The target was a Nudix hydrolase domain-containing protein from Gammaproteobacteria.

Target sequence: MEERIRKRDVKVCPVVLRKSGNYRELLLFEHPLAEVQLVKGTLEPSDISIESAALRELEEESGLSSVSSAHYLDCWESGFQNQLWHFVLCEIDQELPNSWSFFTQDDGGHEFNFFWHKVGSKPDFKCHKVFFDAIKQVEILCI

Starting minibinder sequence: GLLQLAKEMIRHIKKKFIEFLRRVKELLINLYEVIILVLEEVPDPEEAKKYIKLAISYTIEDIQDSIDDFEFQAGTIMRYYKRQFKKEIERQNQ

Co-folded model of the target and the binder:
């Protein structure tokens, strides 16, 4: 009964890391009207797996489609709107730029500006609390 | 110009507010459905009362989360357009 009185909202988060010397960097993006985020989306009925949902969301939001492998990491109770996040490590064999823009058509067009955040460092950007906590969770999972 | 920037800011805030209202509506509809479910499936009145109170509590929490989310998003939009207003004023002064 208790589980039936509160609906679960299920999110997938494709995690992209790169090696930079002796440390790793996490792919993030800046939305001009929503601050810094991780790529994230809702699991859809048409998704055949959590991994494929993560790949779909990554391509839709970043333009990245050349993922060589996808590895399930873990799930996380976010404490926000009863969201459960599934983290999927998306490995890309090709070298990625230090930054790039991906243009969306929403609200007359916005540029998502992708950049790399040093894993374990103090964020020097603004983000919603759920994304701040999600970044911390990714750091725990990848150490 | 400045008027167009203000119209754009208002449009983005309106969109986020409409999304917020839609989310609250969904939460209230879900609460109604849960109340019906409990009343149909829980025969003991004191147990049913317990579950209804819990469902109301969860709904209040989720509404508060939605309020906080809207406040964050509106603040972000206003900060963005404050920067755009400064840039436009500087451009017009050249």
């Amino acid at each position: 009964m208790e589980e039936r009185i509160r609906k679960r909202d299920v999110k997938v988060c494709p995690v992209v890391l790169r090696k930079s010397g002796n440390y790793r960097e996490l792919l993030l993006f800046e939305h001009p009207l929503a601050e810094v985020q991780l790529v994230k989306g809702t699991l859809e009925p048409s998704d055949i797996s959590i991994e494929s949902a993560a790949l779909r969301e990554l391509e839709e939001e970043s333009g990245l489609s050349s993922v060589s492998s996808a590895h399930y990491l873990d799930c996380w109770e976010s404490g926000f709107q009863n969201q459960l996040w599934h983290f999927v490590l998306c490995e890309i064999d090709q070298e990625l730029p230090n930054s790039w823009s991906f243009f969306t058509q929403d609200d007359g067009g916005h540029e998502f500006n992708f950049f790399w955040h040093k894993v374990g460092s103090k964020p020097d950007f603004k983000c919603h609390k759920v994304f701040f906590d999600a970044i911390k969770q990714v750091e725990i999972l990848c150490i | 110009g400045l008027l167009q920037l203000a119209k754009e800011m208002i449009r983005h805030i309106k969109k986020k507010f409409i999304e917020f209202l839609r989310r609250v509506k969904e939460l209230l509809i879900n609460l109604y459905e849960v109340i019906i479910l409990v009343l149909e499936e829980v025969p003991d009145p004191e147990e049913a009362k317990k579950y209804i109170k819990l469902a109301i509590s969860y709904t209040i929490e989720d509404i508060q989360d939605s309020i906080d989310d809207f406040e964050f998003q509106a603040g972000t939009i206003m900060r963005y357009y404050k920067r755009q207003f400064k840039k436009e004023i500087e451009r017009q002064n050249q």

All structures and binding effects described here came from computation, and none was measured.

Predicted binding to the target improved after the first swap, glutamate 61 to lysine. On the binder's second helix, Glu61 had formed a salt bridge with target Arg6, whereas Lys61 hydrogen-bonded to the backbone of Gly79 in a target loop. Lysine can donate a hydrogen bond to a backbone carbonyl, and the old bridge may have been expendable because binder Asp62 also paired with Arg6. This candidate became the reference, the best design so far and the base for further swaps.

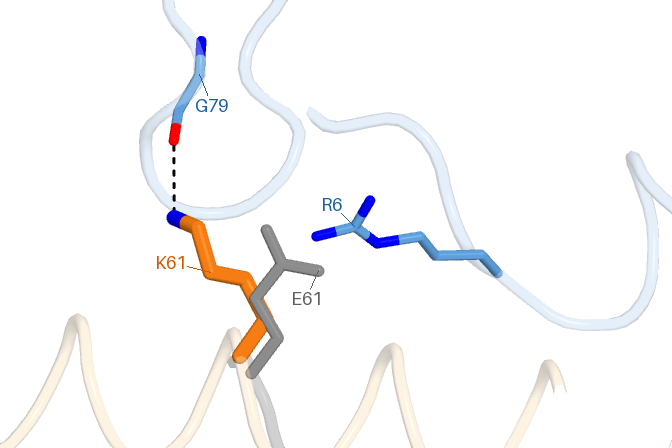
Glutamate 61 to lysine, with the old side chain in gray, the new one in orange, and target Arg6 and Gly79 in blue. These views use one predicted model apiece and draw its polar contacts as dashes; a bond that most other predictions lack is treated as absent in the text.

The leucine 54 to phenylalanine candidate was predicted to bind far less strongly than the reference. Leu54, on the second helix, had rested against target Ile5, and with phenylalanine there the binder could not be placed reliably. The ring may have been too bulky for the space, and leucine stayed.

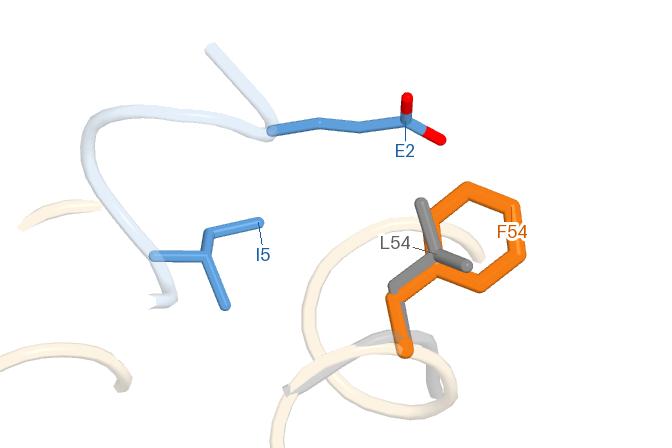
Leucine 54 to phenylalanine, beside target Glu2 and Ile5.

With aspartate 62 swapped to leucine, the binder's affinity was expected to fall sharply. Leucine cannot replace the second-helix salt bridge from Asp62 to target Arg6. That was a plausible cause, although the candidate gave no dependable structure of the complex to confirm it. Aspartate was retained.

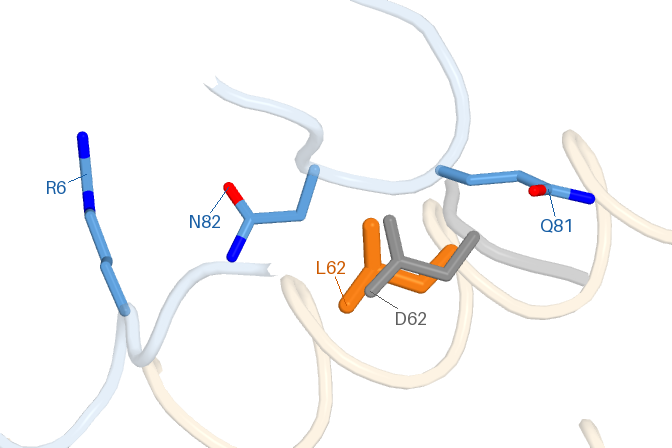
Aspartate 62 to leucine, with target Arg6, Gln81 and Asn82.

Computed binding improved greatly after aspartate 69 to leucine. Asp69, on the second helix, had lain against target Phe80 and hydrogen-bonded to target His128, and Leu69 sat against both rings. A nonpolar side chain may have suited these aromatic neighbors in this particular design, though contacts also shifted at binder Thr76 and Arg79. The candidate became the reference.

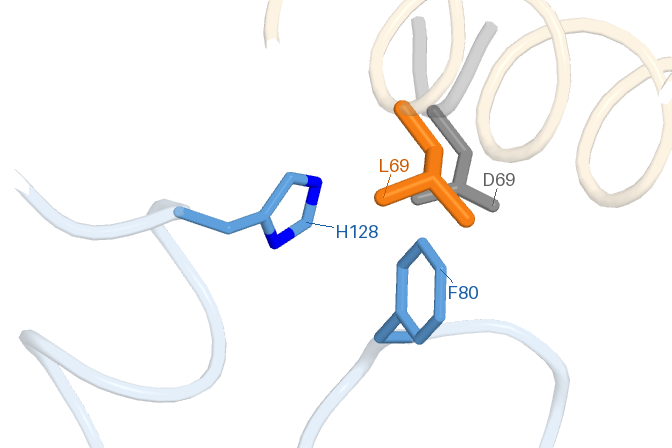
Aspartate 69 to leucine, next to target Phe80 and His128.

The tyrosine 58 to aspartate candidate was modelled as binding far more weakly than the reference and was dropped. From the second helix, Tyr58 had covered target Ile5 and Arg6. Asp58 gained a salt bridge to Arg6 but no longer reached Ile5, suggesting that an added charge pair could not make up for the ring's broad surface.

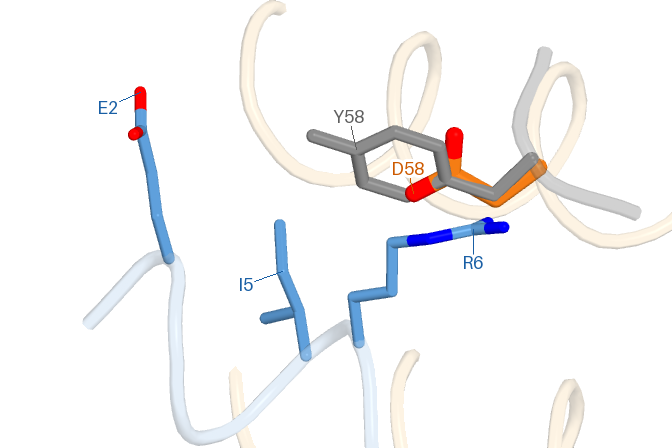
Tyrosine 58 to aspartate, with target Glu2, Ile5 and Arg6.

With valine 34 swapped to serine, affinity was predicted to hold steady. Val34, on the first helix, had touched target Ile5. Serine kept that contact and added a hydrogen bond to the same residue's backbone, perhaps offsetting the cost of burying a hydroxyl. The reference stayed as it was.

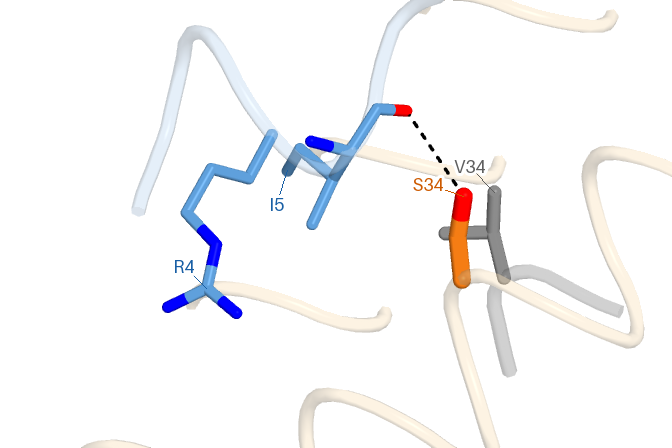
Valine 34 to serine, near target Arg4 and Ile5.

Predicted binding weakened after alanine 55 to phenylalanine. Ala55, on the second helix, had only grazed target Ile5, while Phe55 pressed against both Ile5 and Arg6. However, binder Leu37 lost contact with target Arg4, and binder Leu54 with Ile5. The ring probably wedged its neighbors away from the target, and the swap was not kept.

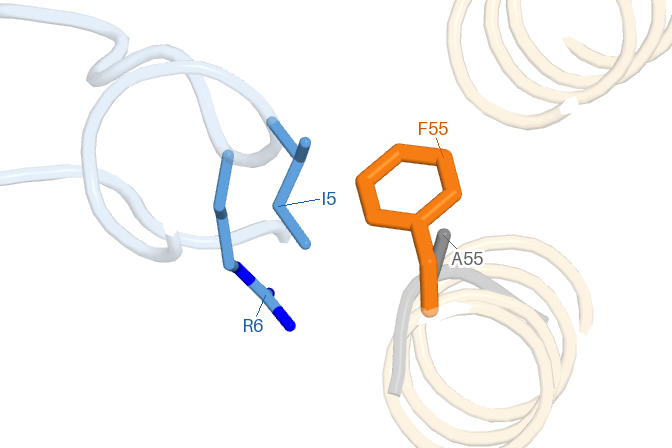
Alanine 55 to phenylalanine, beside target Ile5 and Arg6.

A candidate combining glutamate 41 to aspartate with aspartate 62 to proline was predicted to bind far less strongly than the reference. Glu41 on the first helix had paired with target Arg4, and Asp62 with target Arg6. No trustworthy arrangement of the complex emerged. Aspartate has a shorter reach than glutamate, and proline both removes a charge and disrupts helices, but neither swap could be blamed alone. Both were discarded.

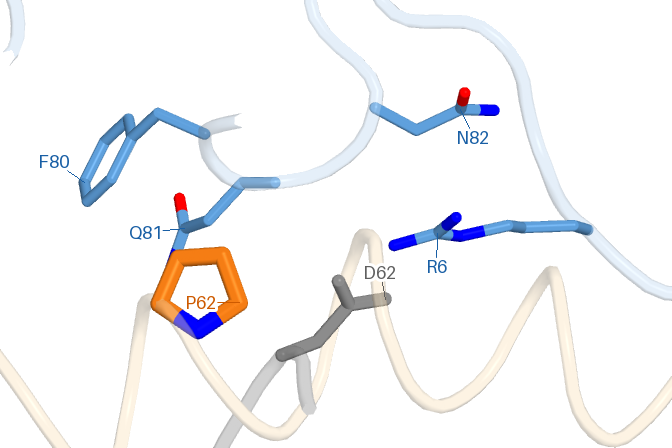
Aspartate 62 to proline, overlaid on the reference's pose, with target Arg6, Phe80, Gln81 and Asn82.

With threonine 76 swapped to alanine, affinity was expected to rise. In the reference, Thr76 on the second helix had only brushed target Leu33, Ala34 and Glu35. Ala76 settled against the strand residues Ala34 and Glu35, and binder Arg79 regained contact with target Lys126. A smaller side chain that favors helices may have allowed a closer approach. This candidate became the reference.

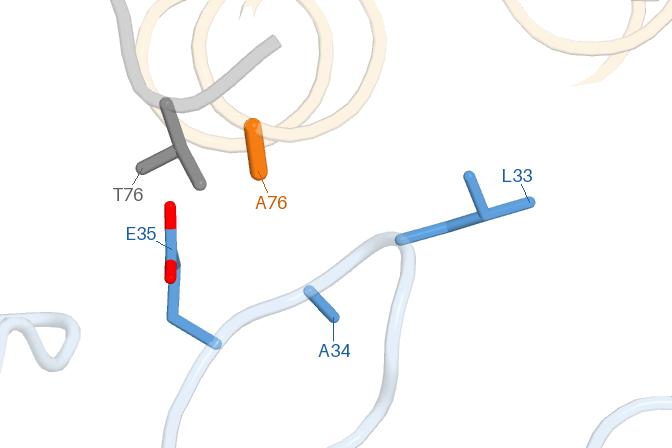
Threonine 76 to alanine, with target Leu33, Ala34 and Glu35.

Computed binding was essentially unchanged after lysine 15 to arginine. Lys15, on the first helix, had formed a salt bridge with Asp107 in a target loop. Arginine kept the positive charge but scarcely met Asp107, which suggested that the bridge contributed little. Lysine stayed.

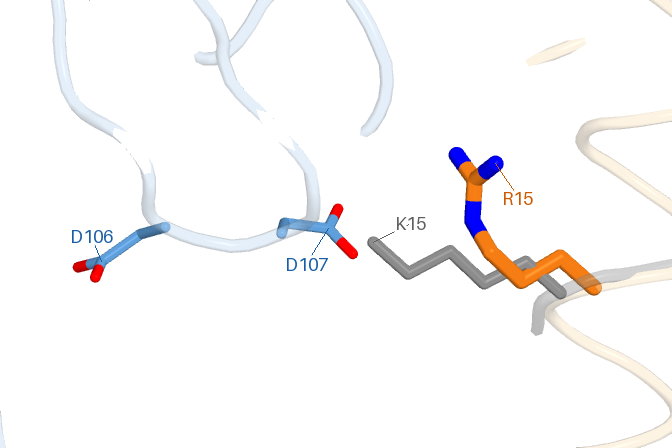
Lysine 15 to arginine, near target Asp106 and Asp107.

The leucine 69 to aspartate candidate was predicted to bind about as strongly as the reference. Restoring the starting residue brought back its hydrogen bond to target His128 and preserved contact with target Phe80. The contacts did not explain why undoing a large gain cost so little. Leucine's advantage may have depended on the surrounding sequence, which now included Ala76. The reference kept Leu69.

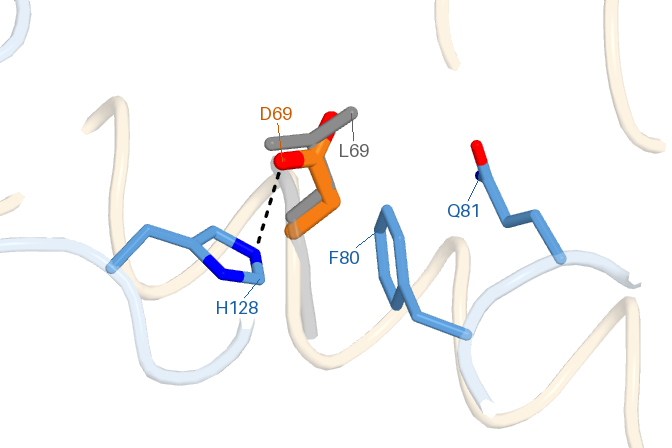
Leucine 69 to aspartate, with target Phe80, Gln81 and His128.

With lysine 15 swapped to glutamate, affinity was expected to stay level. Reversing the charge removed the bridge to target Asp107 and left Glu15 without a lasting partner on the target. The flexible side chain could presumably avoid the like charge by facing solvent. The swap was not adopted.

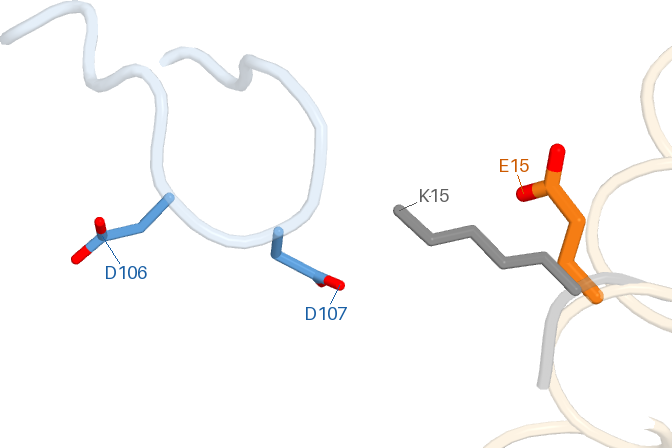
Lysine 15 to glutamate, with target Asp106 and Asp107.

Predicted binding remained about the same after lysine 15 to glycine. Removing the side chain also removed the contact with target Asp107. Together with the arginine and glutamate candidates, this implied that neither charge nor length mattered much here. The reference was unchanged.

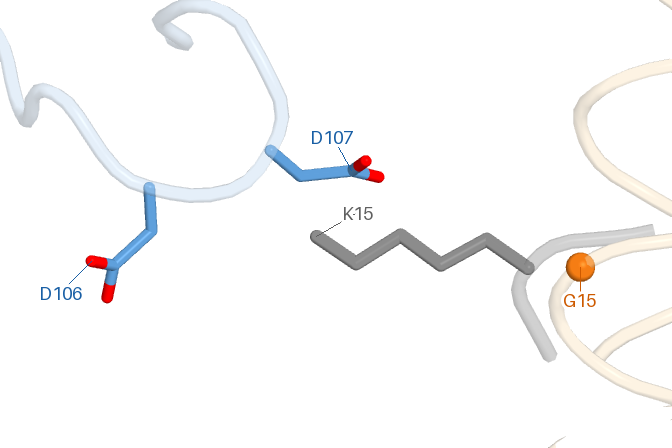
Lysine 15 to glycine, shown with target Asp106 and Asp107.

The glutamine 4 to glutamate candidate was modelled as binding about as well as the reference. Neither residue, near the start of the binder's first helix, made persistent contact with the target, so the new charge probably lay too far away to matter. Glutamine was retained.

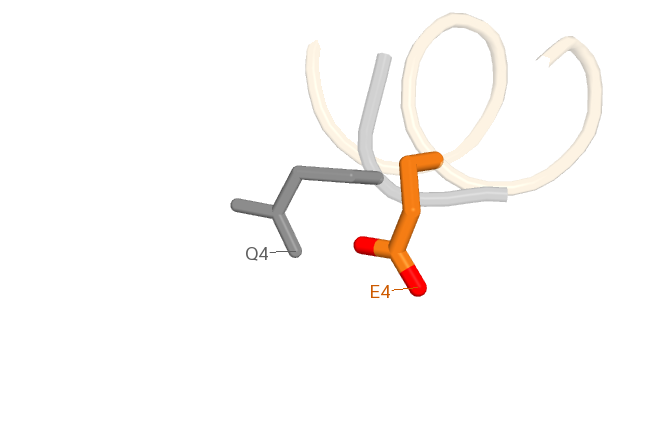
Glutamine 4 to glutamate, with no target residue close enough to be drawn.

With tyrosine 58 swapped to tryptophan, affinity was predicted to hold steady. Trp58 still covered target Ile5 and Arg6 and also reached Glu2. Nearby, binder Tyr51 gained contact with Glu2 and Ile5, while binder Leu54 lost Ile5. Set against the aspartate result, this suggested that position 58 needed a broad ring but gained nothing from a larger one. Tyrosine stayed.

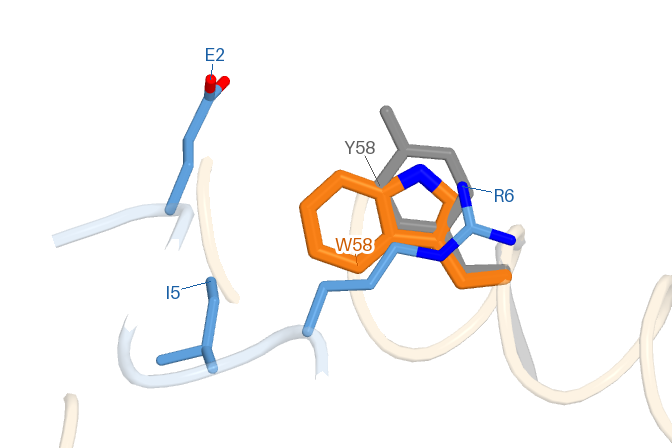
Tyrosine 58 to tryptophan, beside target Glu2, Ile5 and Arg6.

Computed binding showed no clear change after tyrosine 51 to glutamate. On the second helix, Glu51 kept the tyrosine's contact with target Met1 and added a salt bridge to target Arg4. That arginine already had a partner in binder Glu41, which may have limited the value of another. The swap was not carried forward.

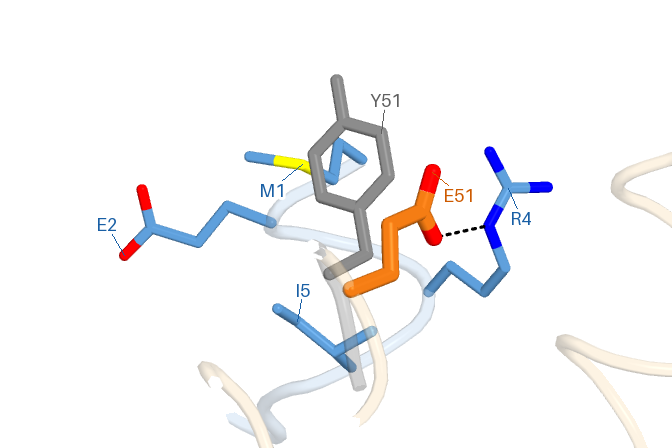
Tyrosine 51 to glutamate, with target Met1, Glu2, Arg4 and Ile5.

A candidate with aspartate 62 to tyrosine and arginine 79 to glutamate, both on the second helix, was predicted to bind less strongly than the reference. Tyr62 traded the salt bridge with target Arg6 for a hydrogen bond to its backbone and contacts with target Gln81 and Asn82. Position 79 switched its salt bridge from target Glu35 to Lys126, and binder Ala76 came away from target Ala34 and Glu35. The result fitted the other losses of Asp62, but either swap could have contributed. Neither was kept.

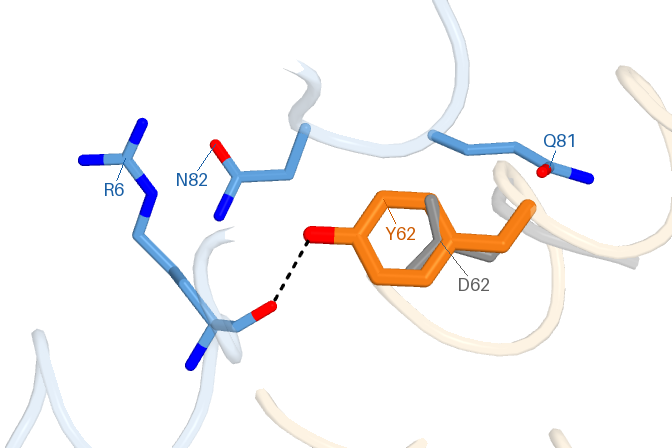
Aspartate 62 to tyrosine, with target Arg6, Gln81 and Asn82.

With arginine 11 swapped to lysine and valine 38 to isoleucine, both on the first helix, affinity was expected to stay about level. Lys11 did not maintain the arginine's salt bridge to target Asp107, and Ile38, like valine, only skimmed target Met1 and Ile5. Pairing with Asp107 again looked dispensable, although opposing effects could not be excluded. The reference stood.

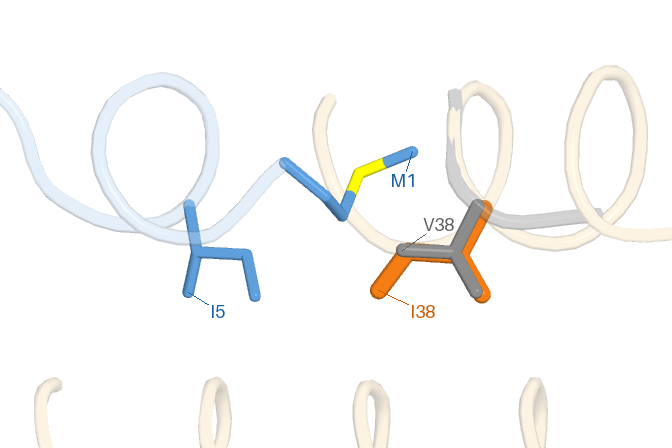
Valine 38 to isoleucine, near target Met1 and Ile5.

Predicted binding improved after lysine 14 to isoleucine together with valine 34 to alanine, both on the first helix. Position 14 had no stable target contact before or after, and Ala34 remained against target Ile5. Binder Asn30 gained contact with target Lys7, and binder Leu37 and Val42 with target Met1. Alanine may have let the helix sit closer without burying a hydroxyl as serine would, or Ile14 may have affected the binder's own fold. Neither swap was tested alone, and both were carried forward.

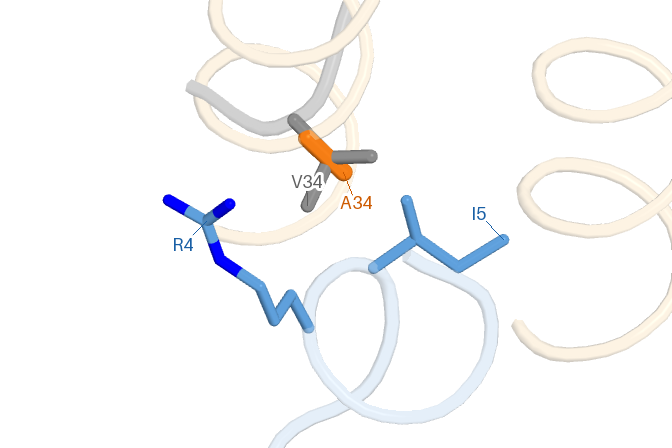
Valine 34 to alanine, beside target Arg4 and Ile5.

That candidate was the best overall, with a confidently modelled interface and far better predicted binding than the start. It carried lysine 14 to isoleucine, valine 34 to alanine, glutamate 61 to lysine, aspartate 69 to leucine and threonine 76 to alanine.

Final sequence: GLLQLAKEMIRHIIKKFIEFLRRVKELLINLYEAIILVLEEVPDPEEAKKYIKLAISYTIKDIQDSIDLFEFQAGAIMRYYKRQFKKEIERQNQ

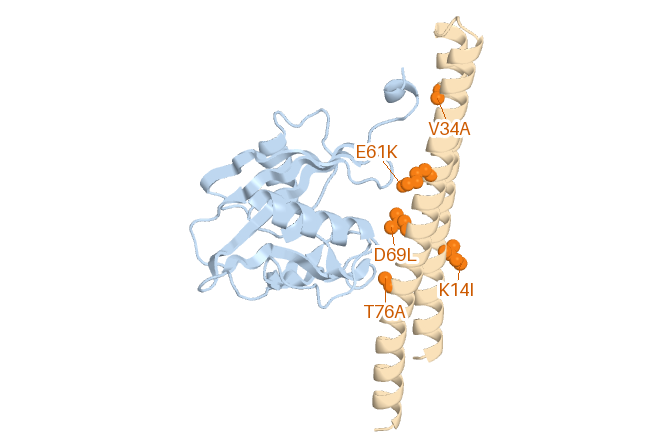
The final complex, with the target in pale blue, the binder in pale orange and the side chains that differ from the start as orange spheres.

The predictions favored a binder that fitted closely around the target's N-terminal residues. Target Ile5 was best served by an aromatic ring at binder position 58, leucine at 54 and small residues at 34 and 55. Target Arg6 called for aspartate at 62, since every candidate lacking it fared worse, while position 61 did better as a lysine reaching the backbone of target Gly79. Farther along the second helix, the predictions favored alanine at 76 against target Ala34 and Glu35. They also favored leucine at 69 against target Phe80, although aspartate did about as well once Ala76 was present. Binder Asp65, Ser66, Phe72 and Tyr80 also lined the interface but were never varied.

The swaps to avoid, by these predictions, were phenylalanine at 54 or 55, a short acidic side chain at 58, and loss of the acid at 62. Salt bridges to target Asp107 and an extra one to target Arg4 appeared to offer little.